The binder, an antibody Fv, covered a surface of a DUF4440 domain-containing protein from Nocardia that was made up mostly of helices, together with a short stretch of strand and neighboring loops. Leucines, alanines, a glycine and prolines gave this surface nonpolar character, while glutamates and arginines supplied charges of both signs.

Target sequence: MPDTWSDPLDPVTEIEKAHALLATWLGSEAPRQIFDEFARTLHVAFTMVTIDGTTVDRAELLEGLPAARNSRPGLVIEISQARILVGTAELVVVRFLERHRLADAHTDRSVTAVLSVDEVRGFSWRALQETAVAD

Starting design: VH: EVQLVESGGGLVQPGGSLRLSCAASGFKVRFKALHWVRQAPGKGLEWVGALVFLLPPLYNSNLKSRFTISRDTSKNTVYLQMNSLRAEDTAVYYCARQDYYEDSTVIAYWGQGTLVTVSS VL: DIQMTQSPSSLSASVGDRVTITCRASESISNYLSWYQQKPGKAPKLLIYNTDNLFSGVPSRFSGSGSGTDFTLTISSLQPEDFATYYCKQRDFTTITFGQGTKVEIK

Backbone model:
């Protein structure tokens, strides 16, 4: 089984996967399965703080995302500069740069995220905070 | 019951400004996409822009330099700020709600509209 | 931006007539095309979404078809309440575009 191993143990792989799901949902006429898979990445107690300082919980995020489907056609989200700040058997704290690219333009945000270890999935998103990055 | 009520229309001089309101009931504006659509007298429908959850507003490219869409969640209201108004901005302005319906997005709930007249 | 052109711009018809309205996109679009009915002094009313899906409460005499650049709204047997202006609408990238409208009048 060595060459078919899943990478759920690599938090950077999880960060990239979750953002690829989000970019697909926001950037295309994605099928419902993309939304459902994104929802499954979120811990039941998930919260985030957006770049404008607004707190959003899991229920609010999932209630609002249907209206955002394909609101940014062709969106690509790129993850870079990932750095594990704390790693325990139960939690990982990671900092990374999140770039939203649409056509020839981009915006960046610096993200600190807490991932919990999920017995079923490997990681689930417990919390995150975004800070806008000026060019 | 879902309702959208536009207000704030009226007579304004060219070069002036006006803020339209769309007061919503039966749902929370924070979690829905809301659109502004206008119709000049005797003319067709023209999309103005939309407010979308957690994302920057979207605008008709011909209008984006003069118009701004915002919301006040405490009042459950969406706004259209119109600046540097011109005679061709004379129209009935509608607010409309986007829904996710049977795995599709639709725009089915509309307000009654509010008339803006730009005239010397 | 994608342009939507409706044909005809107006037509006269009698109750019971079959009416066909077309909407042409300046380039190929997805099937996320909608049709709206509007009566004087009223807001538009959604009839058809995703090219051929009848919205809730809309009579079965309305139907839609098409793909690519060419889309059609058909009223199989025109009724007195169907005299109105009809608009197609599409969504592409971050914009929404309406056709210029087709007015259906009593002959």
């Amino acid at each position: 089984m060595p060459d078919t191993w899943s990478d759920p143990l690599d938090p950077v792989t999880e960060i990239e996967k979750a953002h690829a799901l989000l970019a697909t949902w926001l950037g295309s006429e994605a099928p419902r399965q993309i939304f459902d898979e994104f929802a499954r990445t979120l811990h039941v107690a998930f919260t985030m703080v957006t770049i404008d300082g607004t707190t959003v919980d899991r229920a609010e995020l999932l209630e609002g995302l249907p209206a955002a489907r394909n609101s940014r056609p062709g969106l690509v989200i790129e993850i870079s500069q990932a750095r594990i700040l704390v790693g325990t058997a139960e939690l990982v704290v990671v900092r990374f740069l999140e770039r939203h690219r649409l056509a020839d333009a981009h915006t960046d945000r610096s993200v600190t995220a807490v991932l919990s270890v999920d017995e079923v999935r490997g990681f689930s998103w417990r919390a995150l905070q975004e800070t806008a990055v000026a060019d | 019951e879902v309702q959208l009520v536009e207000s704030g229309g009226g007579l304004v001089q060219p070069g002036g400004s006006l803020r339209l309101s769309c007061a919503a009931s039966g749902f929370k504006v924070r979690f829905k996409a809301l659109h502004w659509v206008r119709q000049a007298p005797g003319k067709g429908l023209e999309w103005v822009g939309a407010l979308v959850f957690l994302l920057p507003p979207l605008y008709n490219s011909n209008l984006k330099s003069r118009f701004t869409i915002s919301r006040d969640t405490s009042k459950n209201t969406v706004y259209l700020q119109m600046n540097s108004l011109r005679a061709e901005d004379t129209a009935v302005y509608y607010c409309a709600r986007q829904d996710y319906y049977e795995d599709s997005t639709v725009i089915a709930y509309w307000g009654q509209g509010t008339l803006v007249t730009v005239s010397s | 931006d994608i342009q939507m052109t409706q044909s005809p711009s107006s037509l006269s018809a009698s109750v019971g007539d079959r009416v066909t309205i077309t909407c042409r996109a300046s380039e190929s679009i997805s099937n996320y095309l909608s049709w709206y009915q509007q009566k004087p002094g009223k807001a538009p009313k959604l009839l058809i979404y995703n090219t051929d899906n009848l919205f809730s409460g809309v009579p079965s005499r309305f139907s839609g078809s098409g793909s690519g650049t060419d889309f059609t709204l058909t009223i199989s047997s025109l009724q007195p309440e169907d005299f109105a202006t009809y608009y197609c609408k599409q969504r592409d990238f971050t914009t929404i575009t309406f056709g210029q409208g087709t007015k259906v009048e009593i002959k």

Residues were numbered sequentially along each chain, rather than by an antibody convention. All structures and outcomes described here came from computation, and none was checked by experiment. Each variant was built on and compared with the best design so far, called the reference.

## VH F31L + VL R91N

Carrying VH F31L + VL R91N, the binder was predicted to attach more firmly than the starting design. In CDR-H1, VH F31 had rested against the target's helical residues E60, E63 and G64; the smaller leucine kept only the glutamates. In CDR-L3, VL R91 had grazed target N70 and S71, whereas asparagine made no lasting contact.

Elsewhere, VH F53 reached target L65 and VH L54 reached target V56, although VL F93 left target P73. Better nonpolar packing by CDR-H2 may have explained the gain, but neither mutation could be credited alone. This variant became the reference.

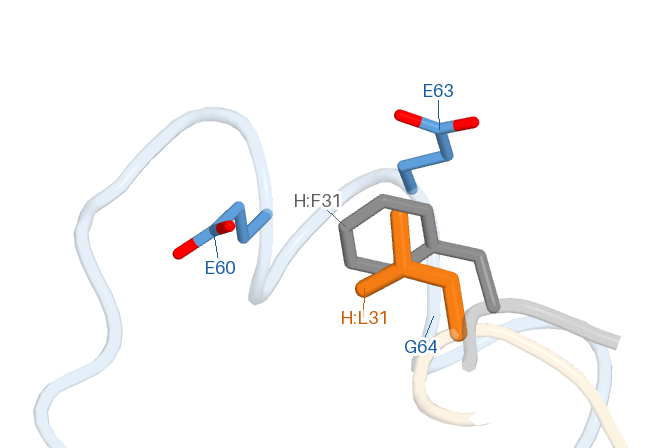
VH F31L beside target E60, E63 and G64, with the old side chain gray, the new one orange and target residues blue. Dashes in these pictures mark polar contacts in a single prediction; some don't hold up in repeat predictions, and the text doesn't count them.

## VH L55I + VL T94Y

Placed in CDR-H2 and CDR-L3, VH L55I + VL T94Y weakened predicted binding. Isoleucine at VH 55 retained target R72 but exchanged target L26 for S71, while tyrosine at VL 94 met target S71 and P73 instead of L102. Target R72 lost its hydrogen bond to the VH P56 backbone and its contact with VH L58, and VH L54 left target V56. The altered shapes may have unsettled CDR-H2 around this arginine. Neither mutation was kept.

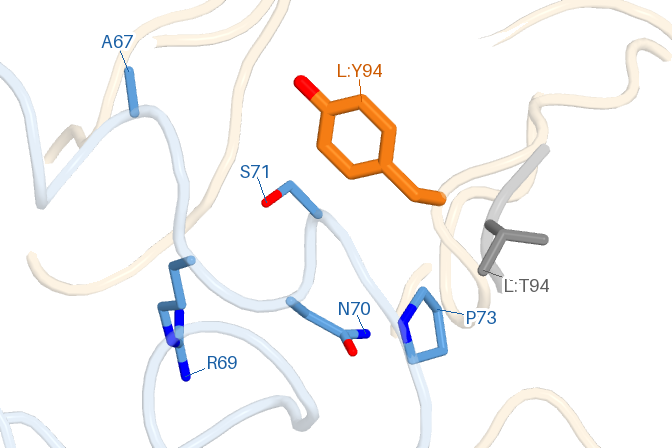
VL T94Y near target N70, S71 and P73, with the old binder superimposed on the new pose.

## VH A33I + VH L58Y

The VH A33I + VH L58Y variant was expected to bind more weakly than the reference. In CDR-H1, alanine had only brushed target A67, and the larger isoleucine settled against target A68. However, VH V52 lost that same alanine, suggesting that one contact had merely displaced another. Tyrosine at VH 58 skimmed target S71 and R72 where leucine had lain against the arginine, and VH L54 lost target V56. The reference stood.

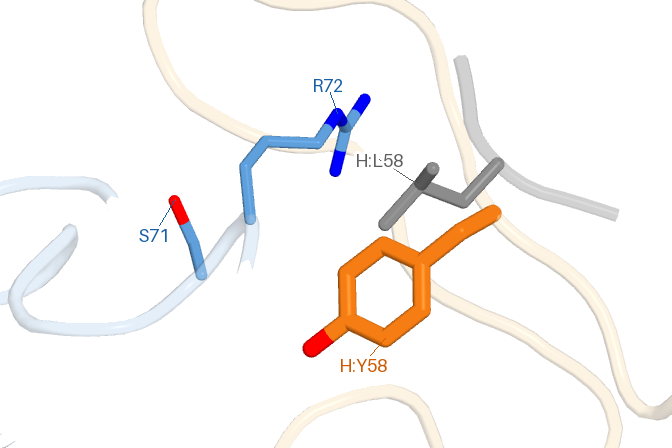
VH L58Y beside target S71 and R72.

## VH L31F + VH L58Y + VH D103V

When VH L31F + VH L58Y + VH D103V was modeled, the complex was greatly destabilized. In the reference, VH L31 touched target E60 and E63, VH L58 lay against target R72, and the backbone of VH D103 in CDR-H3 hydrogen-bonded to target R69. The variant could not be placed reliably, so no new contacts were available to explain the loss, and it was discarded.

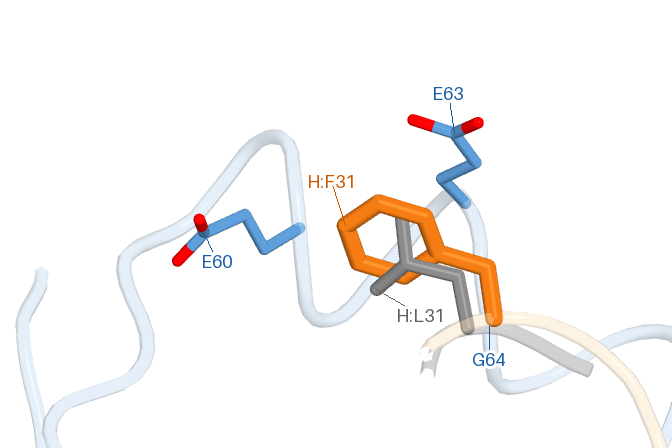
VH L31F with target E60, E63 and G64.

## VH V52A + VH P56L + VL D92L

With VH V52A + VH P56L + VL D92L, the binder was predicted to hold the target less firmly. Shortening VH V52 in CDR-H2 removed its packing against target A68 and left only glancing contacts with target S71 and R72. Leucine at VH 56 preserved the backbone hydrogen bond to target R72 and reached target T107, while VL 92 remained marginal. VH L31 gained target G64, but VH L54 lost target V56. The new contacts apparently did not repay the lost nonpolar packing, and the mutations were dropped.

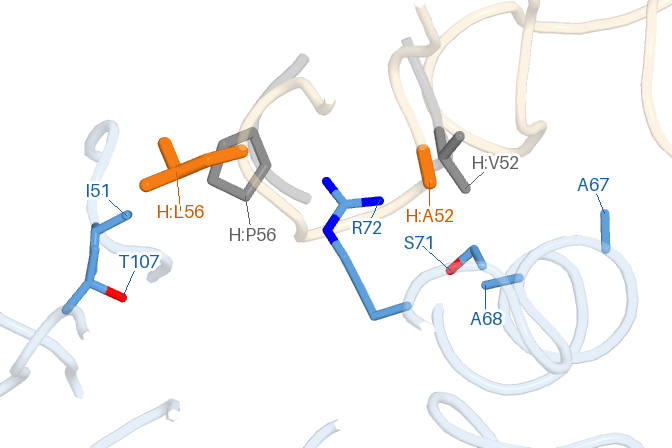
VH V52A + VH P56L among target A68, S71, R72 and T107.

## VH F53Y + VL F93L

Replacing two phenylalanines, VH F53Y + VL F93L sharply weakened computed binding. The tyrosine in CDR-H2 covered target L61, G64 and L65, just as phenylalanine had. In CDR-L3, leucine rested on target S71, replacing a faint contact with target P73. These contacts did not explain so large a loss. Bringing a hydroxyl onto a nonpolar patch may have carried a desolvation cost, but the VL mutation could also have contributed. The reference was retained.

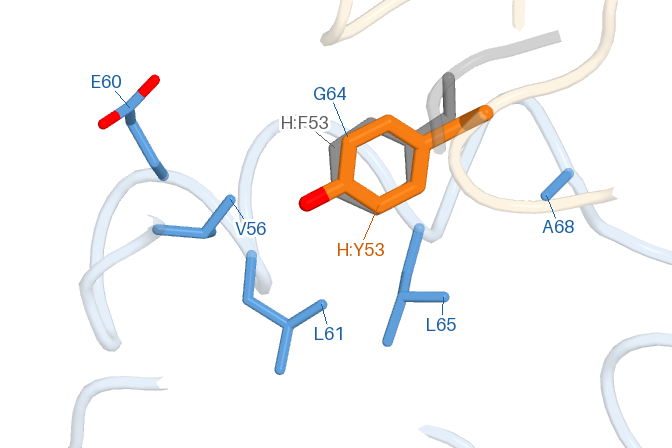
VH F53Y with target E60, L61, G64 and L65.

## VH F53R

The VH F53R variant was expected to bind far more weakly than the reference. Phenylalanine had lain over target L61, G64 and L65, where the absence of a side chain on glycine plausibly made room for a flat ring between leucines. With arginine, no dependable binding arrangement emerged. This single mutation isolated the importance of VH 53 and suggested that a flexible, charged side chain suited the patch poorly. It was not kept.

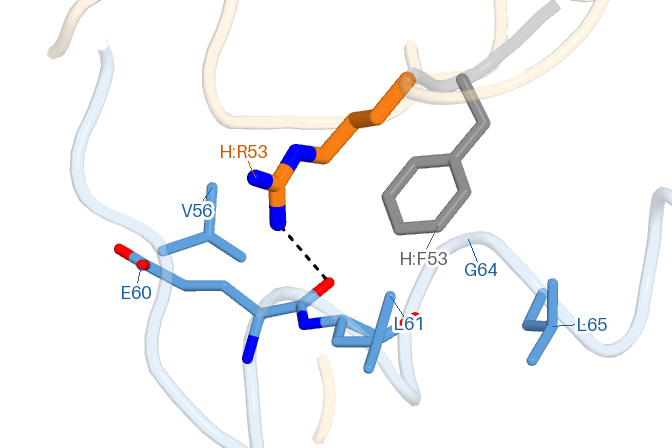
VH F53R with target V56, E60, L61, G64 and L65.

## VH T105N

When VH T105N was modeled, the complex was stabilized. Threonine in CDR-H3 had scarcely reached target E29 and R69, whereas asparagine hydrogen-bonded to the backbone of target P66. Its amide, extending farther than the threonine hydroxyl, probably brought that backbone within reach.

VH D103 also gained a salt bridge with target R32, and VL F93 met target N70, although VH Y100 lost target R69. The improvement belonged to this one mutation, which was carried into the new reference.

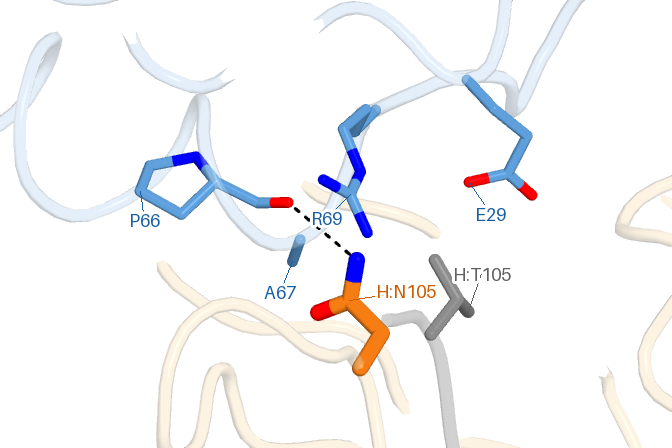
VH T105N beside target E29, P66, A67 and R69.

## VH L55N + VH Y100L + VH D103Y

Carrying VH L55N + VH Y100L + VH D103Y, the binder was predicted to attach much less firmly. Asparagine at VH 55 kept target R72 and added a hydrogen bond to target S71. Leucine at VH 100 touched target W25 and R69 as well as P66, and VH F53 gained target A68.

Tyrosine at VH 103 kept the backbone bond to target R69 but replaced the salt bridge to target R32 with simple packing, and VH N105 lost its bond to target P66. These polar losses may have outweighed the additions, though the cause was not isolated. The variant was set aside.

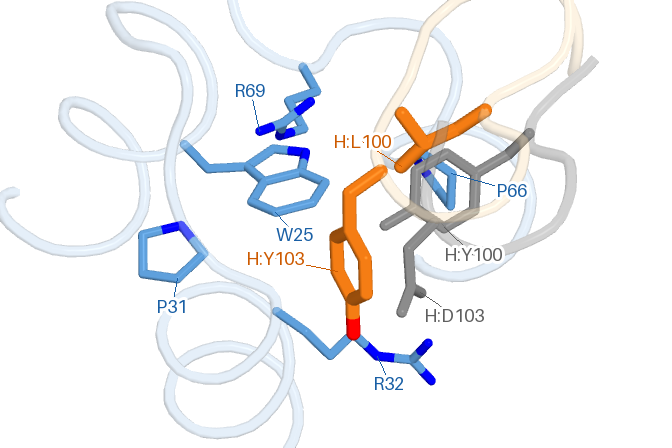
VH Y100L + VH D103Y among target W25, R32, P66 and R69.

## VH F53Y + VH P56A

Within CDR-H2, VH F53Y + VH P56A weakened predicted binding. Tyrosine maintained the packing against target L61, G64 and L65 and added a hydrogen bond to the backbone of target E60. Alanine preserved the backbone bond to target R72, and VH V52 gained target S71. The contacts alone thus gave no reason for the decline. The cost of burying a hydroxyl or the loss of proline's rigidity might have been responsible. The reference remained unchanged.

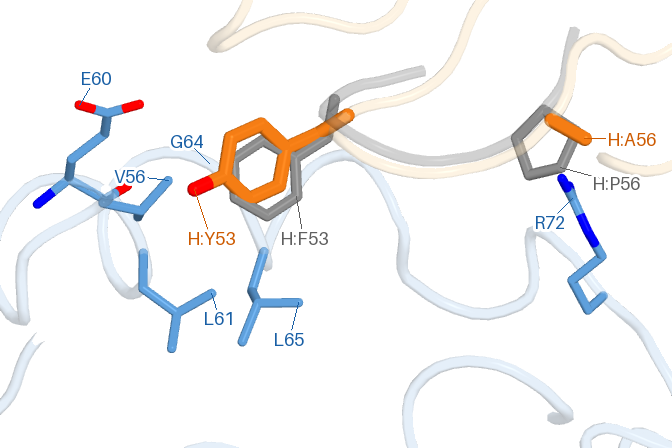
VH F53Y + VH P56A with target E60, L61, G64, L65 and R72.

## VH L31F + VH F53K

The VH L31F + VH F53K variant was expected to show far weaker binding than the reference. The original side chains had shared one target helix, leucine against E60 and E63 and phenylalanine against L61, G64 and L65. Their replacements could not be positioned with confidence. The result echoed that of arginine at VH 53, although the reversion at VH 31 may have played a part. Both mutations were discarded.

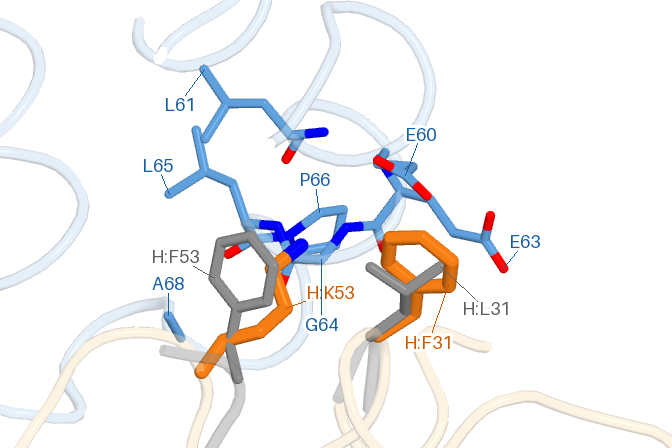
VH L31F + VH F53K near target E60, L61, E63, G64 and L65, with the variant superimposed on the earlier design's pose.

## VH D103N + VH S104T + VL Y32E

Modeling VH D103N + VH S104T + VL Y32E gave a more stable complex. In CDR-L1, VL Y32 had leaned on target E29. Glutamate kept that contact and formed a salt bridge with target R69, at the price of sitting near a like charge. Asparagine at VH 103 gave up the salt bridge to target R32 and the backbone bond to target R69, while VH 104 still only grazed R69.

VH Y100 gained target W25 and R69, and VH N105 moved its hydrogen bond from the backbone of target P66 to that of R69. This reorganization around the arginine plausibly outweighed the costs. All three mutations entered the reference together.

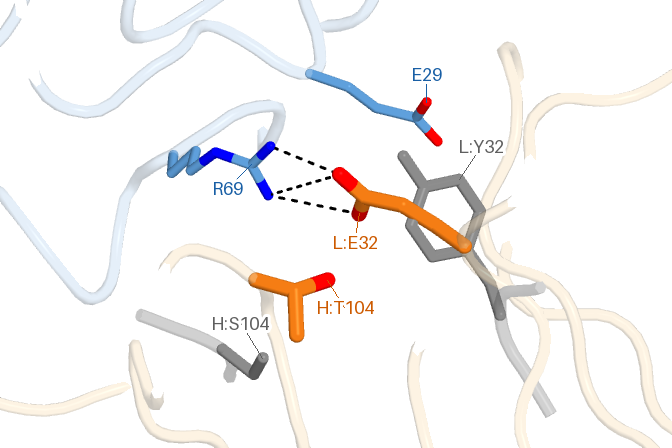
VL Y32E + VH S104T beside target E29 and R69.

## VH K32R

Carrying VH K32R, the binder was predicted to attach about as firmly as the reference. Lysine in CDR-H1 had only brushed target A67, whereas arginine lay against target E63 and formed a salt bridge with it. The attraction may have been offset by the cost of desolvating and ordering the charged groups. The mutation was not adopted.

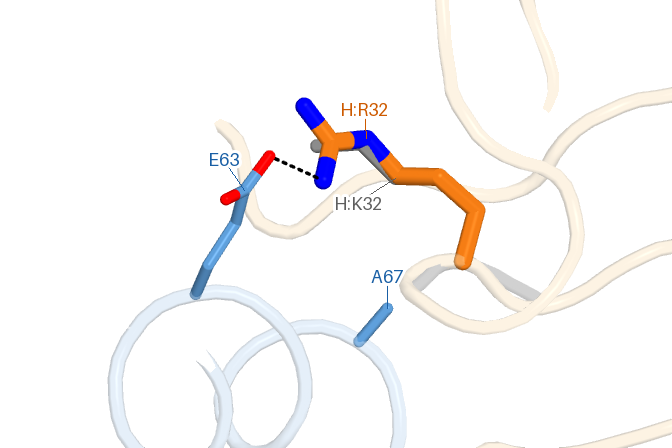
VH K32R with target E63 and A67.

## VH K28R

Also in CDR-H1, VH K28R left computed binding essentially as it was. Lysine had made no persistent contact, while arginine formed salt bridges with target E60 and E63. Water competes well for exposed charges, which may explain why the pairing brought no clear benefit. The reference was kept.

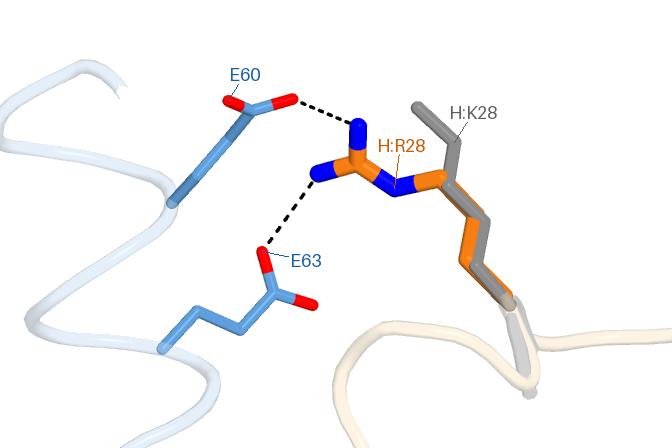
VH K28R with target E60 and E63.

## The resulting interface

The best design combined VH F31L + VH D103N + VH S104T + VH T105N with VL Y32E + VL R91N. It was predicted to bind far better than the starting design, and its interface was modeled with confidence.

Final design: VH: EVQLVESGGGLVQPGGSLRLSCAASGFKVRLKALHWVRQAPGKGLEWVGALVFLLPPLYNSNLKSRFTISRDTSKNTVYLQMNSLRAEDTAVYYCARQDYYENTNVIAYWGQGTLVTVSS VL: DIQMTQSPSSLSASVGDRVTITCRASESISNELSWYQQKPGKAPKLLIYNTDNLFSGVPSRFSGSGSGTDFTLTISSLQPEDFATYYCKQNDFTTITFGQGTKVEIK

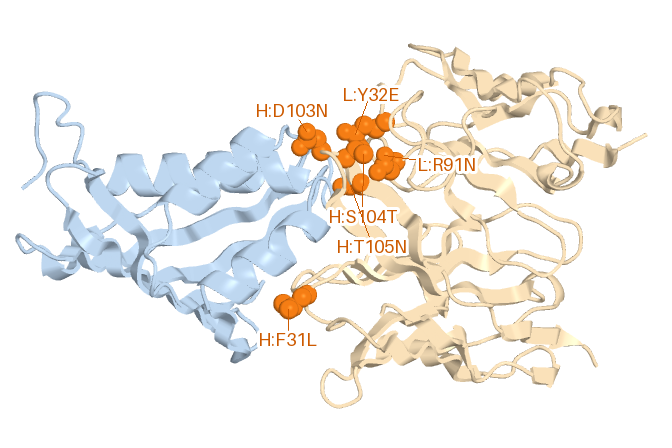
The whole final complex, with the target pale blue, the binder pale orange and side chains that differ from the start as orange spheres.

The predictions favored a nonpolar CDR-H2, above all phenylalanine at VH 53 over target L61, G64 and L65. Around it, aliphatic side chains made the supporting contacts: VH V52 on target A68, VH L54 on target V56, VH L55 and L58 on target R72, and VH L31 on target E60 and E63. Near target R69, the preference was for an amide at VH 105 to bond with the backbone, accompanied by VH Y100 packing and a carboxylate at VL 32. Of these choices, only those at VH 53 and VH 105 were isolated by single mutations.

The models disfavored positive charge at VH 53, as well as combinations that placed tyrosine there, shortened VH V52 or loosened the contacts around target R72. Extra salt bridges from CDR-H1 to target E60 and E63 offered no clear predicted gain.